# Antibody Fv design against a Planctomycetaceae FeoA protein

A lone phenylalanine, flanked by glutamates, is the only aromatic residue at this site on a FeoA family protein from Planctomycetaceae. Around it lie strands, loops and a partly hydrophobic helix. All structures and outcomes here are computed, and none comes from an experiment.

Target: MNASLNDLRPGESAVITEIEGTDAISVRLMELGLFEGETIAMRGAAPLGDPREFLIGGTRVSLRRNESARVQIRRDA

Starting Fv: VH: QVQLQESGPGLVKPSETLSLTCAVSGHSISSRYYWGWIRQPPGRGLEWIGSINHSGSTYTNPSLKSRATISVDTSKNQFSLKLNSVTAADTAVYYCARDKRSLRLIDYWGQGTLVTVSS VL: DIQLTQSPSFLSASVGDRVTIICRASQGSSLLSAWYQQKPGKAPKLLIYAVSRLHSGVPSRFSGSGSGTEFTLTISSLQPEDFATYYCQQFYNDLFTFGQGTKVEIK

Computed backbone of the complex, before any changes:
């Protein structure tokens, strides 16, 4: 089932299957270590729901919804 | 396994149209990938020609955009290249390939087919 | 429009040598780079993508690095099967560009 990183709830983790786009946002995501095959976990969100904090490879990254929407995932289920 | 196989005439006359087809097996062309053409003149380097996805969205090397047309036939799981007005400079091995542009790479390549433009 | 220049164009080395091939792009980022190996009569084969990530099945003696618009392929201990031509590749503005190639011969 295709899902985006925006669908991941706090405490859940998933495997990245694709980073959408070839623009500056997608380059930045790759610079932060987001690649196909990496496991990413949702940590939490700011009070208004944005930005959201994730854990990838032991590193904490903060993404806005328009950034995390680019990240396709495969969830455990 | 994903496999790609080029087909088409190996000899084309100057000023005519080079026409190649790539048959894709082991994977659906209607996937999230692009499907591309790359050529290599004998003894020379690689030149990306262009790529297309299942919906017909294309990217083409600006140096060839006026002459190159890439098309897709999802019902046959195939995509094609037409290159108009060829000259001897278009003599090359032509490869079809899977364009995984989400990772900025090309991971599956056909065996290549030599197309000679006779002078 | 990217210009992508490899150096050297030709390299002769002995088995066991450390080999380094350099690619310089006129624009773009080394992060958006890849390396391919091509043996005579065969299609290119992906080795490295995203500057330093090994493609599945590629031996660990191959490594990549880069900074700015310069990126490198290193073979830590050259093997007889590494006799091939190596191409760098950049992706910029939705276009793929390849270097002119580096032919590596075993002494």
């Amino acid at each position: 089932m295709n899902a985006s990183l925006n669908d991941l709830r706090p405490g859940e983790s998933a495997v990245i299957t694709e980073i959408e786009g070839t623009d500056a946002i997608s380059v930045r995501l790759m610079e932060l270590g987001l690649f196909e095959g990496e496991t990413i976990a949702m940590r939490g969100a700011a009070p208004l729901g944005d930005p959201r904090e994730f854990l990838i490879g032991g590193t904490r990254v903060s993404l806005r919804r328009n950034e995390s929407a680019r990240v396709q995932i495969r969830r455990d289920a | 396994q994903v496999q790609l196989q080029e087909s088409g005439p190996g000899l084309v006359k100057p000023s005519e149209t080079l026409s190649l087809t790539c048959a894709v097996s082991g994977h659906s062309i209607s996937s999230r990938y692009y499907w591309g053409w790359i050529r290599q003149p004998p003894g020379r380097g690689l030149e990306w020609i262009g790529s297309i996805n299942h919906s017909g969205s294309t990217y083409t090397n600006p140096s060839l955009k006026s002459r190159a047309t890439i098309s897709v036939d999802t019902s046959k799981n195939q995509f094609s290249l037409k290159l108009n007005s060829v000259t001897a400079a278009d003599t090359a091995v032509y490869y079809c390939a899977r364009d995984k542009r989400s990772l900025r790479l090309i991971d599956y390549w056909g065996q290549g087919t030599l197309v000679t433009v006779s002078s | 429009d990217i210009q992508l220049t490899q150096s050297p164009s030709f390299l002769s080395a002995s088995v066991g040598d450390r080999v380094t091939i350099i690619c310089r792009a006129s624009q773009g980022s080394s992060l958006l780079s890849a390396w391919y190996q091509q043996k005579p009569g065969k299609a290119p084969k992906l080795l490295i993508y995203a500057v330093s990530r090994l493609h599945s099945g590629v031996p660990s003696r191959f490594s990549g690095s880069g900074s700015g618009t310069e990126f490198t392929l290193t073979i830590s201990s050259l093997q007889p099967e590494d006799f091939a031509t190596y191409y760098c590749q950049q992706f910029y503005n939705d276009l793929f560009t390849f270097g002119q190639g580096t032919k590596v011969e075993i002494k």

Binder residues are marked HC (heavy chain) or LC (light chain) and numbered sequentially along each chain. Unmarked residues belong to the target. Each candidate is built on, and compared with, the current lead, initially the starting Fv.

## HC S102R/LC L31T/LC A50M

HC Ser102 in CDR-H3 grazes Glu18, Ile19 and Met30. LC Leu31 packs against Met30 and Glu31, and LC Ala50 against Phe35. Together, the mutations are predicted to impair binding. No reliable pose emerges, and their effects cannot be separated.

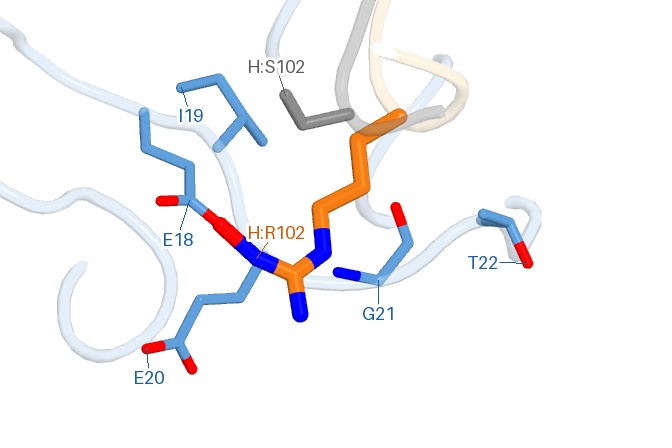
HC S102R near Glu18 to Thr22, with the old side chain gray, the new one orange and target residues blue. Only one of the repeated predictions is pictured each time, with dashes for its possible hydrogen bonds; the description keeps to bonds found in a majority of the models.

## HC S102P/LC A50L

This candidate puts proline at the lightly engaged HC Ser102 and enlarges LC Ala50, beside Phe35. Predicted affinity falls, and the placement is uncertain. Proline may constrain the loop, or leucine may crowd Phe35.

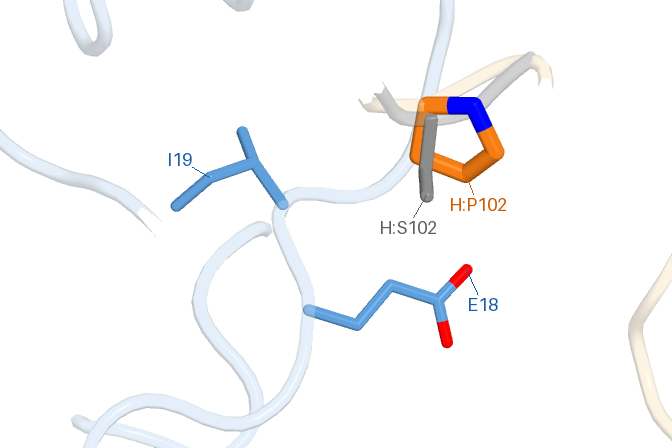
HC S102P near Glu18 and Ile19, laid onto the earlier design's pose.

## HC R101S

HC Arg101 in CDR-H3 rests against Thr22. With serine, binding is less likely, by the model. No dependable pose results, but serine may be too short to cover Thr22.

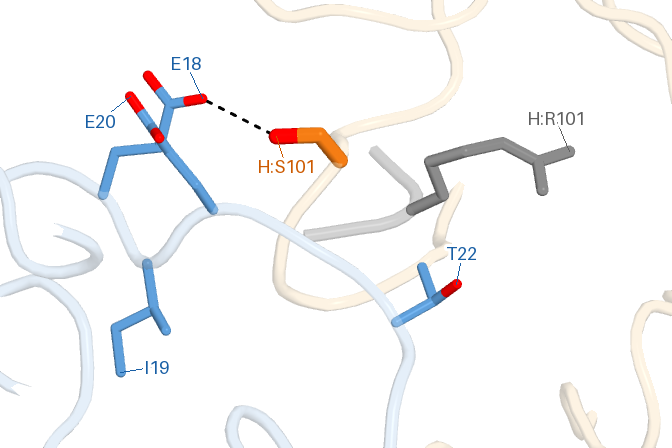
HC R101S with Glu18, Ile19, Glu20 and Thr22.

## LC F91N

LC Phe91 in CDR-L3 also lies against Thr22. Asparagine is predicted to be damaging and leaves the pose unresolved. A small amide probably cannot replace the ring's nonpolar surface.

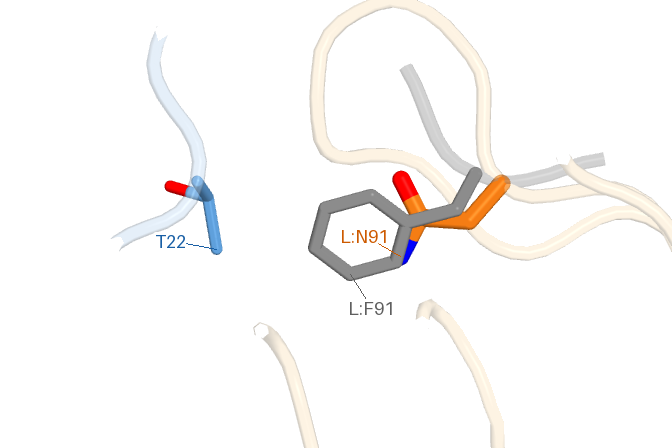
LC F91N beside Thr22.

## LC R53F

LC Arg53 in CDR-L2 leans on Phe35 and forms a salt bridge with Glu38. Predicted affinity decreases with phenylalanine, and the model settles on no pose. A ring cannot pair with Glu38, which may explain the loss.

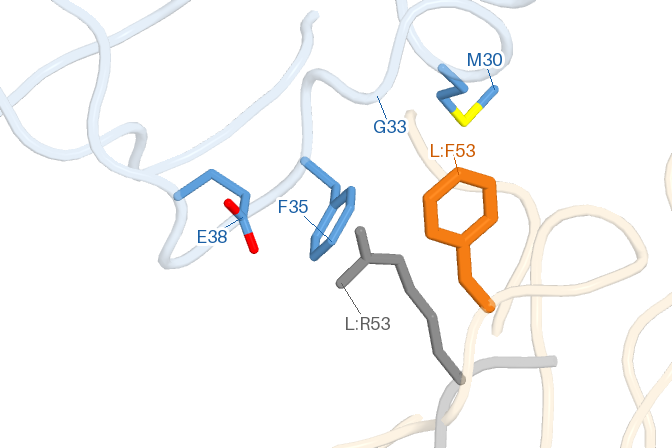
LC R53F with Met30, Gly33, Phe35 and Glu38.

## HC R32H/HC L103W

HC Arg32 in CDR-H1 hydrogen-bonds to the Thr17 backbone, packs against Glu18 and forms salt bridges with Glu18 and Glu36. HC Leu103 only brushes Met30, Phe35 and Glu36. The pair is predicted to improve binding and becomes the current lead.

HC His32 gives up the salt bridges and the Thr17 bond, but touches and hydrogen-bonds to Glu18. HC Trp103 spreads across Ile16, Glu18, Ile19, Met30, Leu34, Phe35 and Glu36. It also hydrogen-bonds to Glu18, as HC Ser102 now does, while HC Arg104 loses its bond to the Gly21 backbone. The indole plausibly fills space that leucine leaves open, though neither mutation is tested alone.

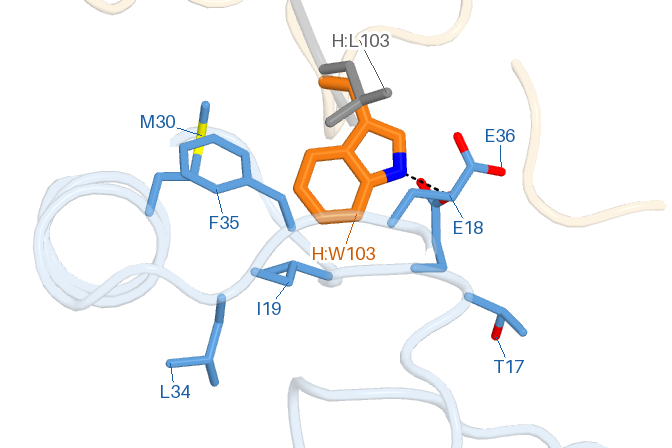
HC L103W among Thr17, Glu18, Ile19, Met30, Leu34, Phe35 and Glu36.

## HC S102N

HC Ser102 now touches and hydrogen-bonds to Glu18. Predicted affinity rises with asparagine, which is carried forward.

HC Asn102 keeps those contacts, reaches Ile19 and Glu20, and hydrogen-bonds to the Gly21 backbone. HC Arg104 regains its own Gly21 bond, while HC Trp103 leaves Leu34. A modestly longer, neutral polar group seems to suit this stretch of exposed backbone.

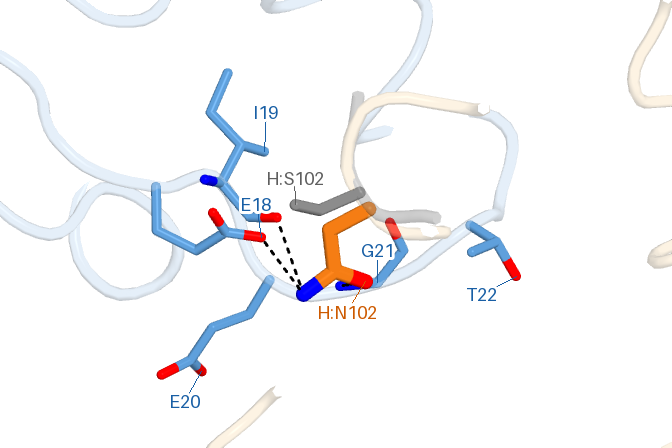
HC S102N alongside Glu18 to Thr22.

## LC S30L

LC Ser30 in CDR-L1 has no lasting contact with the target. With leucine, predicted affinity falls sharply. No trustworthy pose remains, and the contacts offer no explanation.

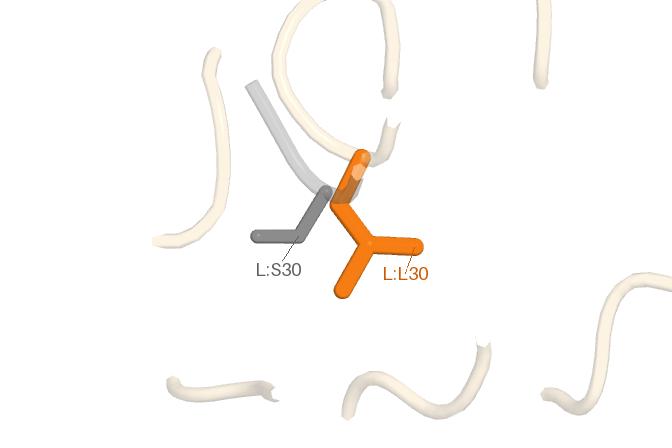
LC S30L, with no target residue close enough to draw.

## HC Y59D/LC S30L/LC Y49M

Neither HC Tyr59 in CDR-H2 nor LC Ser30 steadily touches the target, and the framework residue LC Tyr49 just skims Glu36. This candidate is far less likely to bind, by the model. Its pose is unresolved, and the two added mutations evidently fail to rescue LC S30L.

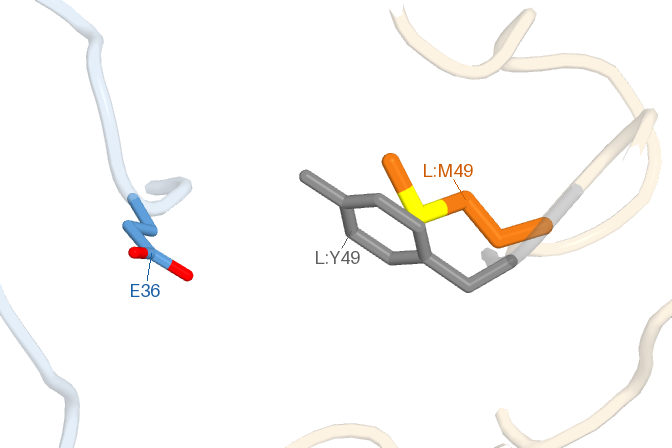
LC Y49M near Glu36.

## LC Y49M/LC D94G

LC Tyr49 skims Glu36, and LC Asp94 in CDR-L3 hydrogen-bonds to Thr22. The combination is predicted to be very damaging, with no reliable pose. Glycine has no side chain to bond with Thr22 and may loosen the loop, but its share of the loss is unknown.

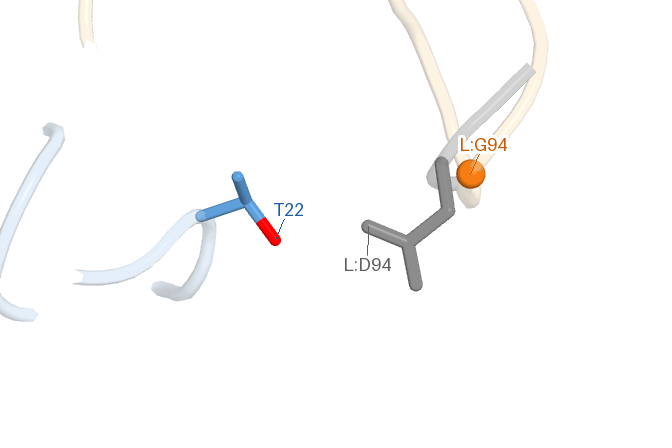
LC D94G beside Thr22, laid onto the earlier design's pose.

## HC R104F/LC Y49M

HC Arg104 in CDR-H3 packs against Thr22 and Met30 and hydrogen-bonds to Ser26 and the Gly21 backbone. LC Tyr49 is marginal, beside Glu36. Predicted affinity decreases. HC Phe104 retains the packing without the hydrogen bonds, a likely cost, and LC Met49 finds no steady partner.

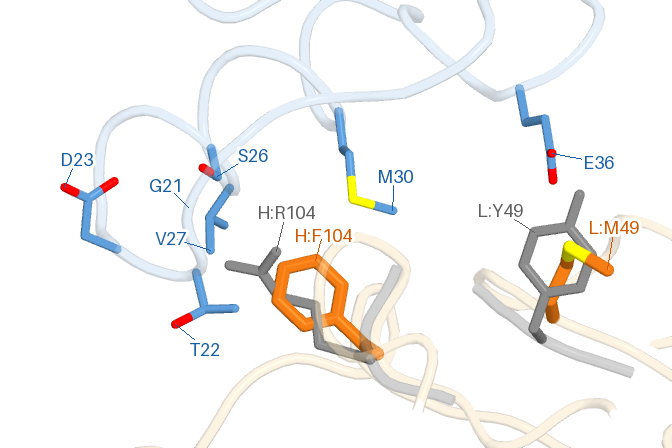
HC R104F/LC Y49M with Gly21, Thr22, Asp23, Ser26, Val27, Met30 and Glu36.

## HC R104F

Here only HC Arg104 changes, with its contacts to Gly21, Thr22, Ser26 and Met30. This too is predicted to impair binding.

The ring still meets Thr22 and Met30 but forms no hydrogen bonds. HC Arg101 also loses Thr22, HC Asn102 its Gly21 bond, and LC Leu31 its contact with Met30. Arginine's polar tip probably helps seat the surrounding loops.

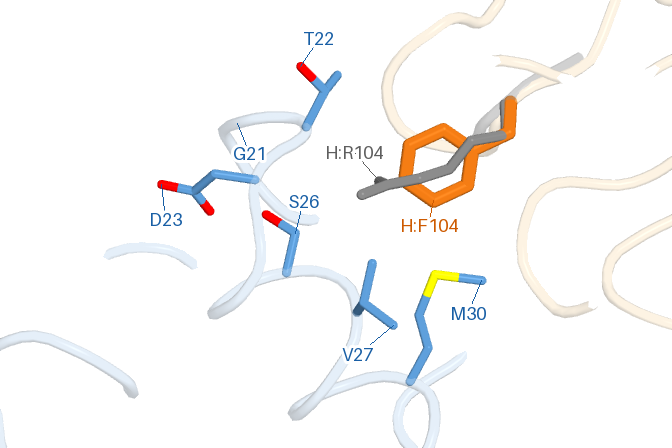
HC R104F with Gly21, Thr22, Asp23, Ser26, Val27 and Met30.

## HC S30R

HC Ser30 in CDR-H1 makes no persistent target contact. Arginine is predicted to be tolerated, with essentially no change, and the current lead stays. It makes no steady contact either, so its charge apparently goes unused.

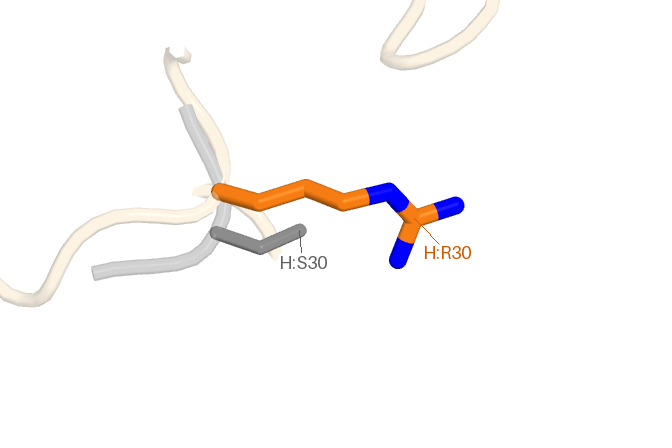
HC S30R, with no target residue near enough to show.

## HC L105H/LC S30L/LC Y49M

HC Leu105 in CDR-H3 and LC Ser30 lack steady contacts, while LC Tyr49 grazes Glu36. Predicted affinity increases greatly, and all three mutations enter the current lead.

LC Leu30 packs against Ala24 and Val27 on the helix. LC Met49 lies against Phe35, which HC His105 lightly touches. HC Arg104 gains a hydrogen bond to the Asp23 backbone, while HC Asn102 loses its Gly21 bond and LC Leu31 leaves Met30 and Glu31.

Both LC mutations appear in earlier unfavorable candidates, so their value seems to depend on context. HC His105 may permit a shifted fit in which they reach hydrophobic partners, but it is never tested alone.

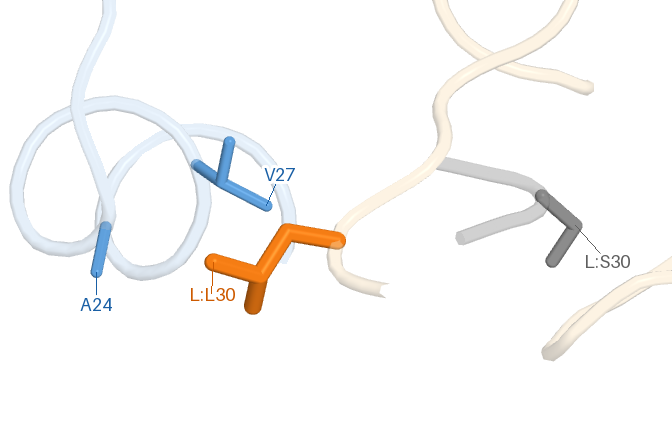
LC S30L with Ala24 and Val27, the old binder laid onto the new pose.

## HC R104F/LC D94G

HC Arg104 now hydrogen-bonds to Gly21, Asp23 and Ser26 while packing against Thr22 and Met30. LC Asp94 hydrogen-bonds to Thr22. Predicted affinity falls steeply.

These hydrogen bonds all disappear, though HC Phe104 keeps the packing. LC Leu30 leaves Ala24 and Val27, and LC Leu32 leaves Met30. Renewed contacts from HC Trp103 to Leu34 and from LC Leu31 to Met30 and Glu31 do not compensate. The lost polar bonds may be what holds the light chain in register on the helix.

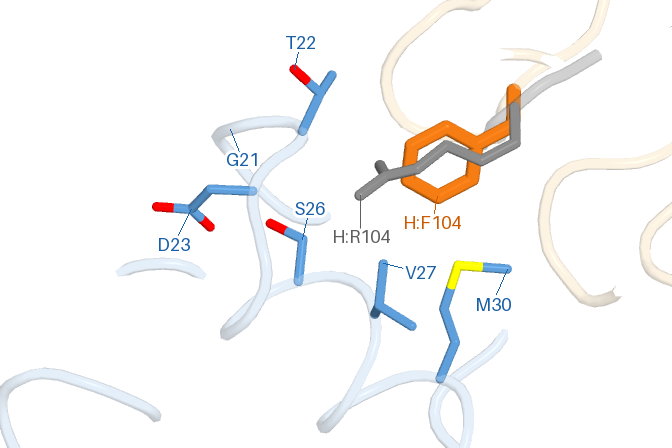
HC R104F against Gly21, Thr22, Asp23, Ser26, Val27 and Met30.

## The final design

The best design carries HC R32H/S102N/L103W/L105H and LC S30L/Y49M. It is predicted to bind far better than the starting Fv, with a confidently modelled interface.

Final Fv: VH: QVQLQESGPGLVKPSETLSLTCAVSGHSISSHYYWGWIRQPPGRGLEWIGSINHSGSTYTNPSLKSRATISVDTSKNQFSLKLNSVTAADTAVYYCARDKRNWRHIDYWGQGTLVTVSS VL: DIQLTQSPSFLSASVGDRVTIICRASQGSLLLSAWYQQKPGKAPKLLIMAVSRLHSGVPSRFSGSGSGTEFTLTISSLQPEDFATYYCQQFYNDLFTFGQGTKVEIK

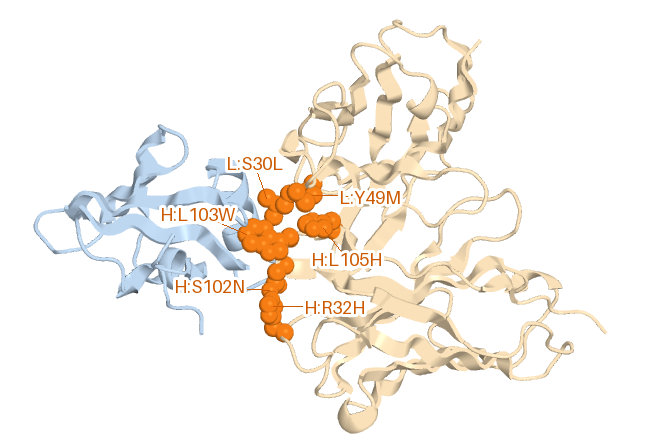
The final complex, with the target pale blue, the binder pale orange and side chains that differ from the start as orange spheres.

## What the target wants

The predictions favor a large aromatic, HC Trp103, spanning Ile19, Met30 and Phe35. Glu18 takes hydrogen bonds from that indole, HC His32 and HC Asn102, while Glu36 and Glu38 pair with the positive HC Lys100 and LC Arg53. Around Thr22, the model prefers the hydrogen bonds of HC Arg104 and LC Asp94, with LC Phe91 for packing.

Nonpolar side chains cover the rest: LC Leu30 and LC Leu32 on the helix, and LC Met49 and LC Ala50 on Phe35. LC S30L and LC Y49M are favored only as a set with HC L105H.

The predictions argue against phenylalanine in place of HC Arg104 or LC Arg53, and against shrinking HC Arg101 or LC Phe91. Glycine at LC 94, bulk at LC 50, and arginine or proline at HC 102 are also suspect, though they appear only in combinations.